Mutating a minibinder against a GYD domain-containing protein

Target, a GYD domain-containing protein from Betaproteobacteria: MAVYMTKAKYSTQAFQGMLAKPSDREQATRALFDALGVSIHHLYFEISTGSVVVISEGTADQMACLGMVTGASGAFDSINATELISMNAMSAAMGTAQRIAQAYVSPNKS

Starting design, a 94-residue minibinder: HEREEIRRLTEKIREAAEGIEAPGADEEMARVAAEIIEAVKENELTPRELTLLQMAAAVLILAADEKQMGTLDPERHRAMLLALVEDLREELAQ

Structure prediction before any mutation:
Amino acid sequence: MAVYMTKAKYSTQAFQGMLAKPSDREQATRALFDALGVSIHHLYFEISTGSVVVISEGTADQMACLGMVTGASGAFDSINATELISMNAMSAAMGTAQRIAQAYVSPNKS
Amino acid sequence: HEREEIRRLTEKIREAAEGIEAPGADEEMARVAAEIIEAVKENELTPRELTLLQMAAAVLILAADEKQMGTLDPERHRAMLLALVEDLREELAQ
Repeated sequence: MAVYMTKAKYSTQAFQGMLAKPSDREQATRALFDALGVSIHHLYFEISTGSVVVISEGTADQMACLGMVTGASGAFDSINATELISMNAMSAAMGTAQRIAQAYVSPNKS
Repeated sequence: HEREEIRRLTEKIREAAEGIEAPGADEEMARVAAEIIEAVKENELTPRELTLLQMAAAVLILAADEKQMGTLDPERHRAMLLALVEDLREELAQ
């Protein structure tokens, strides 16, 4: 299980369809993620790009299935998913990185 | 016997795929997807059965949504659903 940020930009045709027949985009998005077993933490619309932005939690296999199904869709111009780590996990990694960096800089100054 | 519900759902997926362009197909696809989601909760499934059924439900939900928005590629979505049906049939035959 990992956390992902998915951004899916609606196509022009999708926006035209939404204007012709307005629909509940939150419900539609949640239905898709629920079907794949992917848990949504946060769901927003990114105004500047016309994209659905989802912070979610799932397996790599589930996210691959989501990407393939939405990638075959005519509703989206582009889709990407980026794995996220917690700030605590980032802090833990800093300790390891510091040790490695000190070893790399110092081996000829013993 | 315990596979009979999954065999029935597999046939419903095939029927929905074949009727994807019909009037009211969006409602039918959404209904079949809801049945799949409920069956996934009520049955013991192999990991492969679970993946295939969840994929089928997702494709049906997207196809229903796209039909309403006018972005549906019926040939592509039908092909995806029928491929999932064939994979489900193979899994159930083992």

All structures and effects described here are computed, and none comes from a binding measurement.

The site is mostly helical. Target Ala31, Leu32, Ala35, Leu36, Cys65, Val69 and Thr70 form a largely nonpolar surface, along which the binder lays its third helix. The far end of that helix, the following loop and the fourth helix meet a more polar region, which includes target Gln13, Arg25 and the stretch from Ala72 to Ala75.

1. V59I/E66A changes two residues on the binder's third helix. Val59 rests against target Val69, while Glu66 hydrogen-bonds to target Ser73 and the backbone of Gly74 and touches Ala75. Compared with the starting design, this variant shows a loss of predicted affinity and is dropped. Ile59 keeps the contact with Val69, but Ala66 hardly reaches Ser73, and binder Thr71 leaves Gly74 and Ala75. Losing the hydrogen bonds is a plausible cause, although the bulkier isoleucine may also contribute.

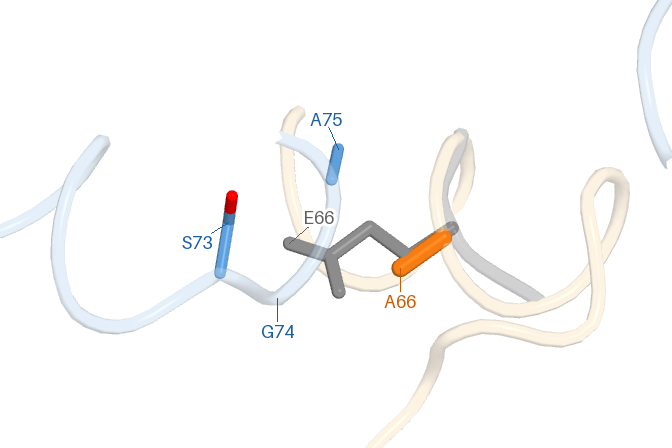
E66A beside target Ser73, Gly74 and Ala75, with the old side chain in gray, the new one in orange and target residues in blue. Each close-up shows one of several predicted models, with close polar atoms joined by dashes; the description keeps to bonds found in a majority of the models.

2. V59A/E66Q shortens the binder valine facing target Val69 and replaces the glutamate bonded to target Ser73 and Gly74 with its neutral amide. The modelled interaction is about as strong as before, and the starting design stays. Ala59 only grazes Val69, while Gln66 hydrogen-bonds to the backbone of Ser73, and binder Arg76 and His77 gain contact with that serine. Glutamine appears able to fill the polar role, though a gain at one position could be masking a loss at the other.

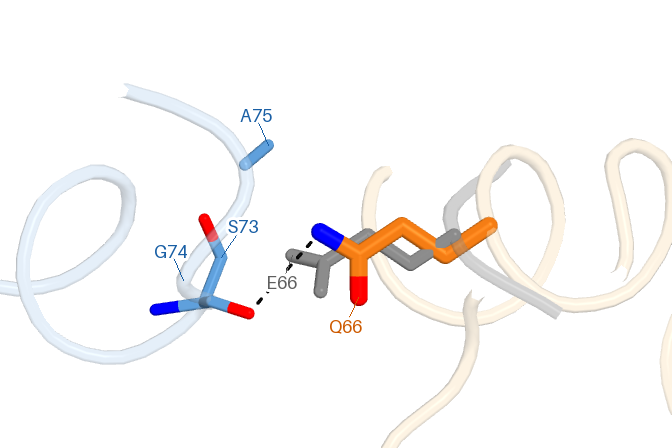
E66Q with target Ser73, Gly74 and Ala75.

3. D65Q/M80L replaces binder Asp65, which forms a salt bridge from the third helix to target Arg25, and binder Met80, which leans on target Ala72 from the fourth. Here the pair sharply lowers predicted binding and is not kept. Gln65 bonds to the backbone of target Ala28 instead, and Leu80 has no lasting contact with the target. A neutral hydrogen bond is probably a poor substitute for the charge pair, but that cost cannot be separated from the loss of methionine's reach.

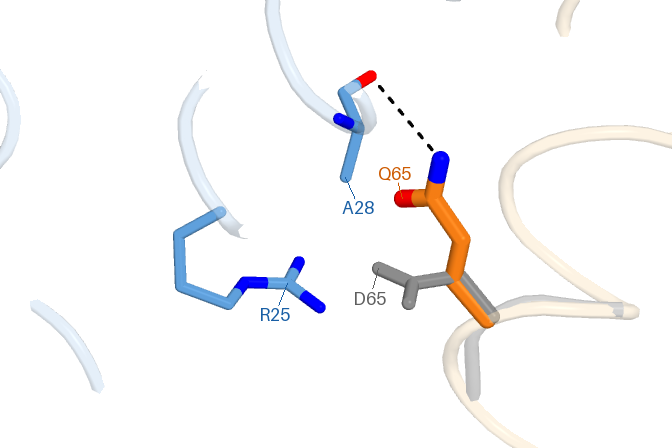
D65Q with target Arg25 and Ala28.

4. I61V/E66Q trims binder Ile61, which touches target Ala31 from the third helix, and neutralizes Glu66 opposite target Ser73 and Gly74. The combination is favorable for predicted binding and becomes the best design so far. Val61 contacts both Ala31 and Leu32 of the target, and binder Gln66 and Arg76 bond to the Ser73 backbone. Binder Ala57 now meets target Ala35, and binder Met69 meets target Gly17. The smaller valine may let the helix settle closer. E66Q also appears in variant 2, so the difference could reflect Val61, the retained Val59, or both.

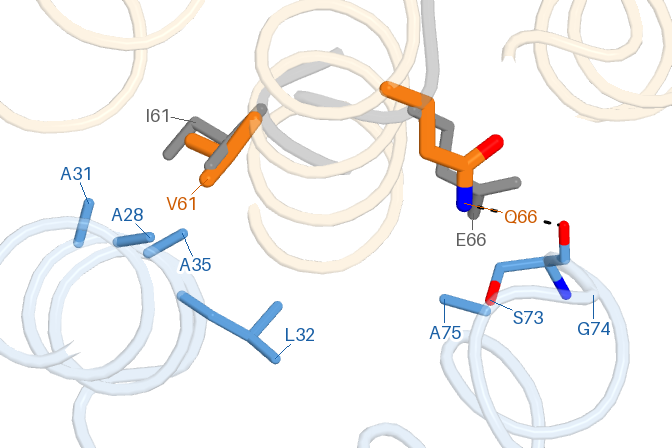
I61V/E66Q with target Ala31, Leu32, Ala35, Ser73 and their neighbors.

5. T51Y/M55Y puts two aromatic rings early in the binder's third helix. Thr51 only brushes target Cys65, and Met55 lies against target Cys65 and Val69. The computed effect on binding is strongly unfavorable, so variant 4 stands. Tyr55 keeps the same partners, Tyr51 makes only glancing contact with target Cys65 and Met68, and binder Arg76 loses its hold on target Ser73. The rings add little packing, and their bulk may shift the binder enough to disturb the other end of the interface.

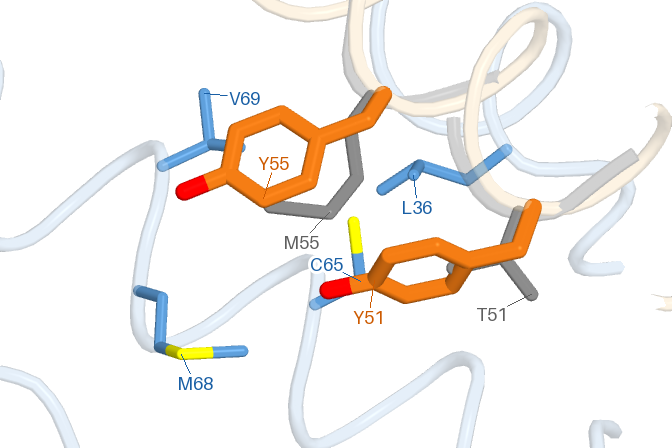
T51Y/M55Y with target Leu36, Cys65, Met68 and Val69.

6. V61S/L62M alters the middle of the same helix, where Val61 covers target Ala31 and Leu32, and Leu62 sits among target Leu32, Val69 and Thr70. Against the best design so far, this binder shows a large loss of predicted affinity and is set aside. Ser61 scarcely touches its neighbors on the target. Met62 keeps the leucine's partners and adds target Ser73, from which binder Arg76 withdraws. A small polar serine likely suits this nonpolar patch poorly, and flexible methionine may fit less snugly than leucine.

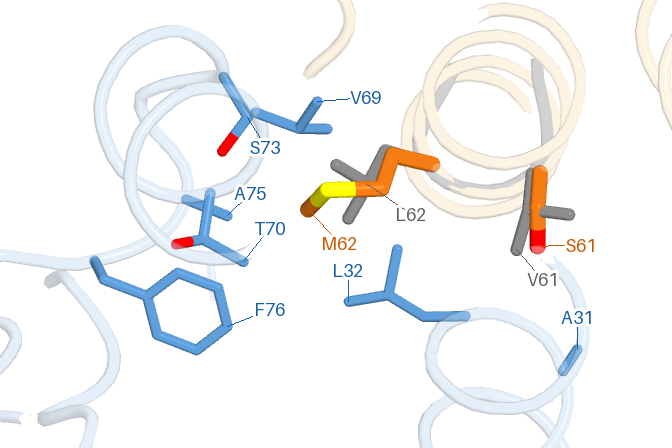
V61S/L62M with target Ala31, Leu32, Val69, Thr70 and Ser73.

7. V59L/R76M enlarges the binder residue facing target Val69 and replaces Arg76, which reaches from the fourth helix to hydrogen-bond with the backbone of target Ala72 and Ser73. With these mutations the modelled interaction is weakened, and neither is kept. Leu59 still touches Val69, and Met76 lies against Ala72 and Ser73 without bonding to them. Exposed carbonyls at the end of a target helix suit a donor such as arginine, which may explain the loss, though Leu59 is not tested alone.

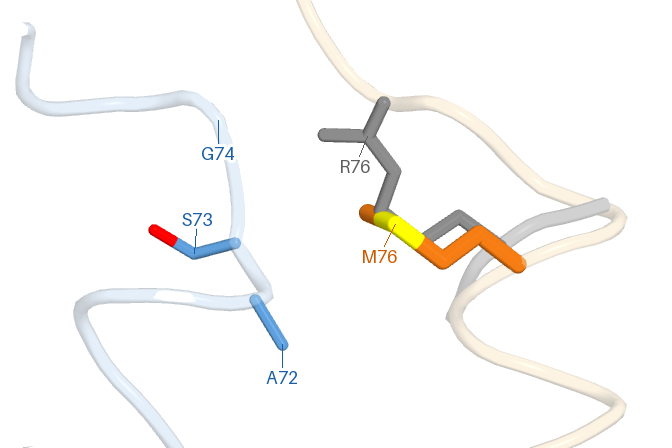
R76M with target Ala72, Ser73 and Gly74.

8. Q54E puts a negative charge on the binder's third helix, where Gln54 lies against target Leu36. Here the mutation lowers predicted binding, and glutamine stays. Glu54 still touches Leu36, but binder Ala57 loses contact with target Ala35. Since the two side chains are nearly the same shape, the likely cost is drawing a carboxylate partly out of water beside a nonpolar residue.

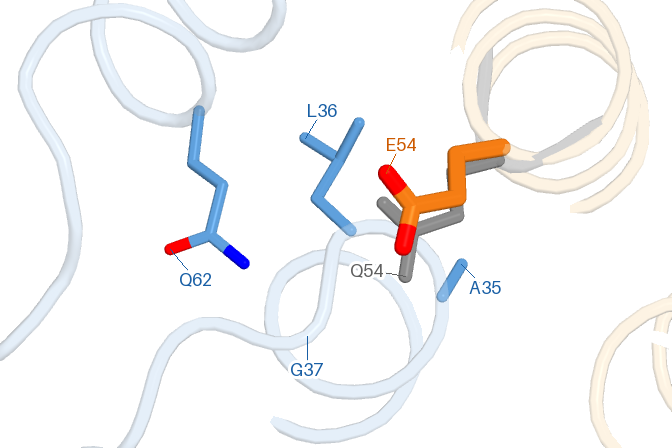
Q54E with target Ala35, Leu36, Gly37 and Gln62.

9. L45P/M69L changes binder Leu45, a loop residue with no regular target contact, and binder Met69, which touches target Gly17 and Met18 from the end of the third helix. The pair is favorable for computed binding and gives the new best design so far. Leu69 rests on target Met18 and Arg25, while Pro45 stays off the interface. Binder Gln66 gains contact with target Ala75 and binder Met80 with target Ser73, although hydrogen bonds from Gln66 to the Ser73 backbone and from Arg76 to the Ala72 backbone disappear. Leucine may fit well against the nonpolar stem of Arg25, and proline may stiffen the loop; either could account for the gain.

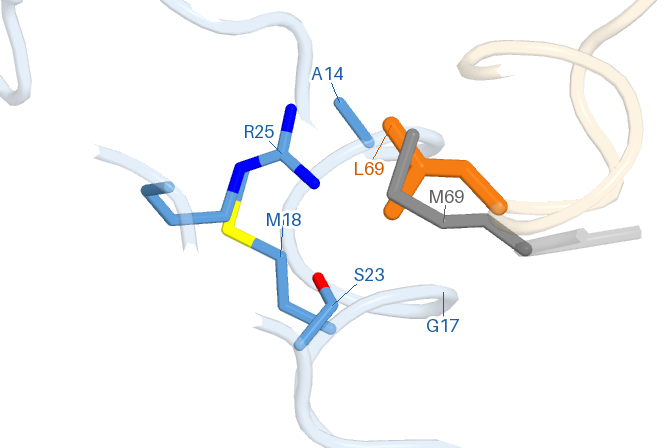
M69L with target Ala14, Gly17, Met18, Ser23 and Arg25.

10. A57V/A58G enlarges one alanine on the binder's third helix and removes the side chain of the next. Ala57 touches target Ala35, and Ala58 touches target Leu36. The predicted effect on binding is strongly unfavorable, and variant 9 stands. Val57 keeps its partner, but Gly58 only skims the surface, and binder Gln54, Met55 and Leu62 lose contact with target Leu36, Val69 and Leu32, respectively. Glycine probably leaves a gap and loosens the helix, while valine may hold the surfaces apart.

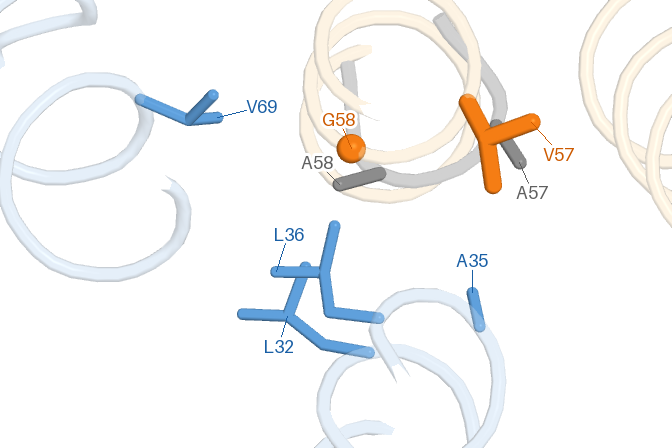
A57V/A58G with target Leu32, Ala35, Leu36 and Val69.

11. L62I swaps binder Leu62, seated among target Leu32, Val69 and Thr70, for its isomer. Relative to the best design so far, the variant shows a large drop in predicted affinity and is discarded. Ile62 retains all those partners and adds target Ser73, so the contacts do not explain the result. Branching next to the backbone may suit the helix, or the shape of the site, less well.

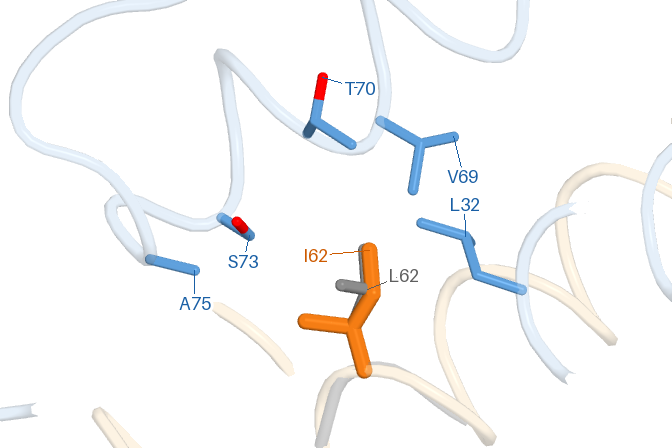
L62I with target Leu32, Val69, Thr70, Ser73 and Ala75.

12. Q68E adds a negative charge late in the binder's third helix, where Gln68 lightly brushes target Lys21. With this mutation the modelled interaction is reinforced, and the variant becomes the best design so far. Glu68 only grazes target Ser23 and forms no salt bridge, so direct contacts offer little explanation. Longer-range attraction to target Lys21 and Arg25 is plausible. The same substitution at binder position 54 has a nonpolar neighbor instead, which may be why the outcomes differ.

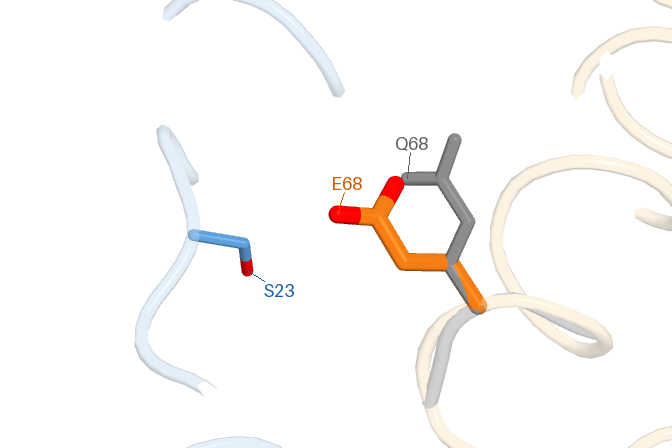
Q68E with target Ser23.

13. V61M/L69V lengthens the binder residue on target Ala31 and Leu32 and shortens the one on target Met18 and Arg25. Here the pair greatly lowers predicted binding and is not carried forward. The binder cannot be placed reliably on the target, so its new contacts are unknown. Methionine may crowd position 61, and valine may fall short at position 69, but both ideas are conjecture.

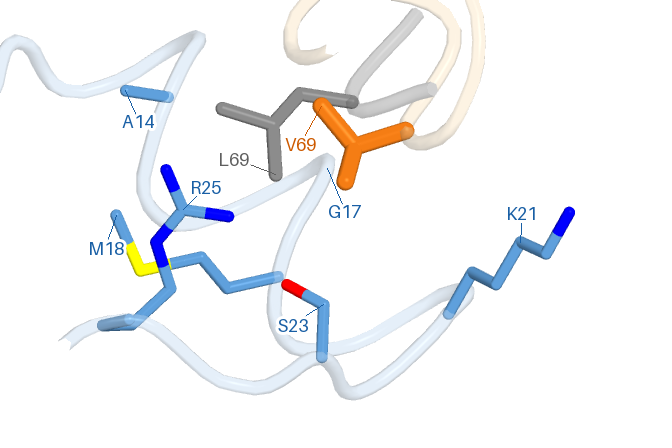
L69V with target Gly17, Met18, Lys21, Arg25 and their neighbors.

14. L69F puts an aromatic ring in place of binder Leu69, which lies on target Met18 and Arg25. The mutation is strongly unfavorable for predicted binding, and leucine stays. Phe69 keeps both partners and adds target Gly17, and binder Glu68 meets target Lys21. Binder Arg76 regains its bond to the target Ala72 backbone, but binder Gln66 and His77 lose hydrogen bonds to target Ser73, and Met80 parts from that serine too. The ring seems to make room for itself at the expense of this polar network.

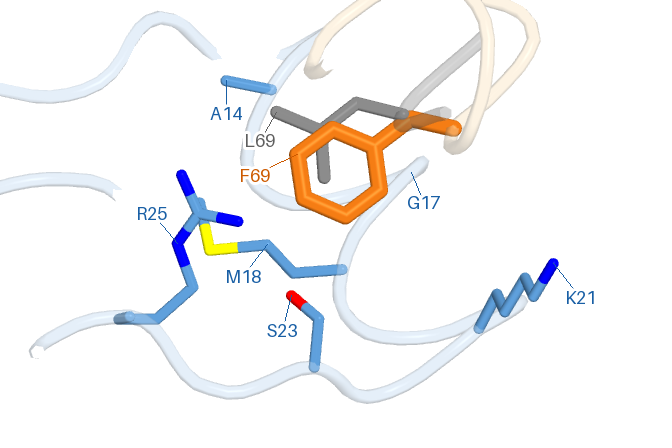
L69F with target Ala14, Gly17, Met18, Lys21, Ser23 and Arg25.

15. A57V/L69F enlarges both binder Ala57, opposite target Ala35, and binder Leu69, opposite target Met18 and Arg25. The computed effect on binding is strongly unfavorable, leaving variant 12 in place. No trustworthy arrangement of the complex emerges from which to read contacts. Phe69 alone is costly in variant 14, so the part played by Val57 remains uncertain.

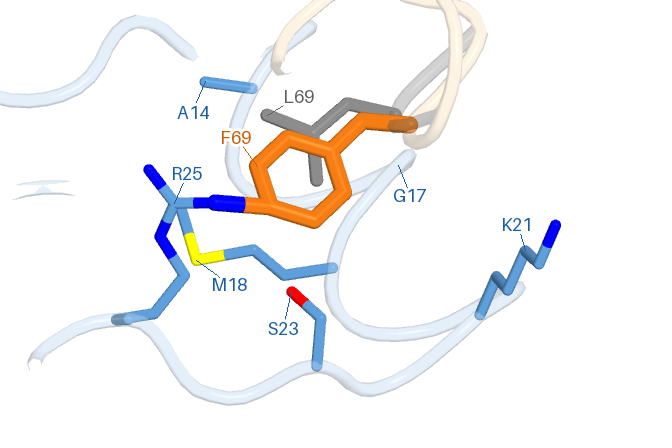
L69F with target Gly17, Met18, Lys21, Arg25 and their neighbors.

16. A58G removes the methyl group with which binder Ala58 touches target Leu36. Compared with the best design so far, this binder shows a large loss of expected affinity and is dropped. Gly58 makes only faint contact with target Leu32, Ala35, Leu36 and Val69, and binder His77 loses its hydrogen bond to target Ser73. Alanine likely both fills a small space and steadies the helix, and its removal could be enough to explain variant 10.

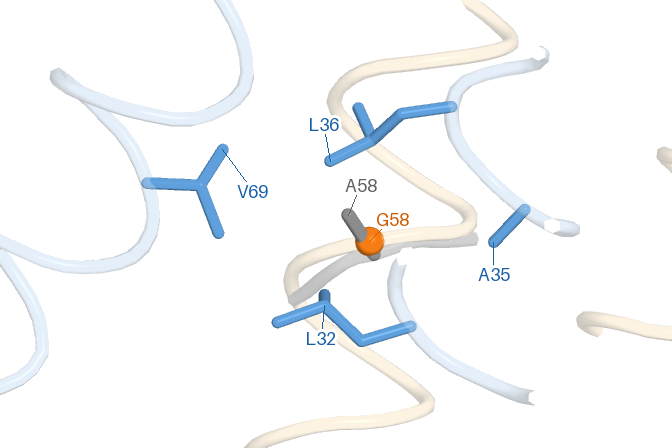
A58G with target Leu32, Ala35, Leu36 and Val69.

The best design overall is variant 12, which carries L45P/I61V/E66Q/Q68E/M69L. It is predicted to bind far better than the starting design, and its interface is modelled with confidence.

Final design: HEREEIRRLTEKIREAAEGIEAPGADEEMARVAAEIIEAVKENEPTPRELTLLQMAAAVLVLAADQKELGTLDPERHRAMLLALVEDLREELAQ

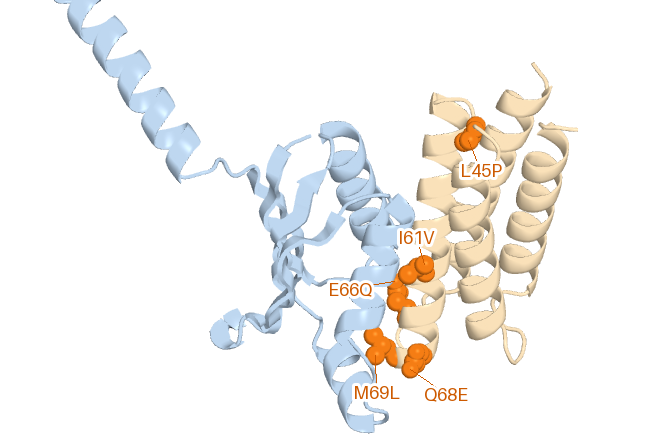
The whole final complex, with the target in pale blue, the binder in pale orange and side chains that differ from the start as orange spheres.

Against this target, the predictions favor a helix with a closely fitted nonpolar face. The clearest cases are binder Ala58 on target Leu36 and binder Leu62 among target Leu32, Val69 and Thr70, where even glycine and isoleucine, respectively, are very costly. Paired mutations give less direct support to binder Val61 over target Ala31 and Leu32, Ala57 against target Ala35, and Met55 on target Cys65 and Val69. At binder position 69, leucine is the preferred partner for target Met18 and Arg25.

At the polar end, the predictions favor binder Asp65 paired with target Arg25, and a glutamate nearby at binder position 68. They also favor hydrogen-bonding side chains around target Ser73, supplied by binder Gln66, Arg76 and His77, with Met80 packed alongside. The changes to avoid, by the same predictions, are a negative charge at binder position 54, phenylalanine at 69 and glycine at 58. With less certainty about individual causes, they also argue against tyrosines at 51 and 55, serine or methionine at 61, and nonpolar replacements at 66 or 76.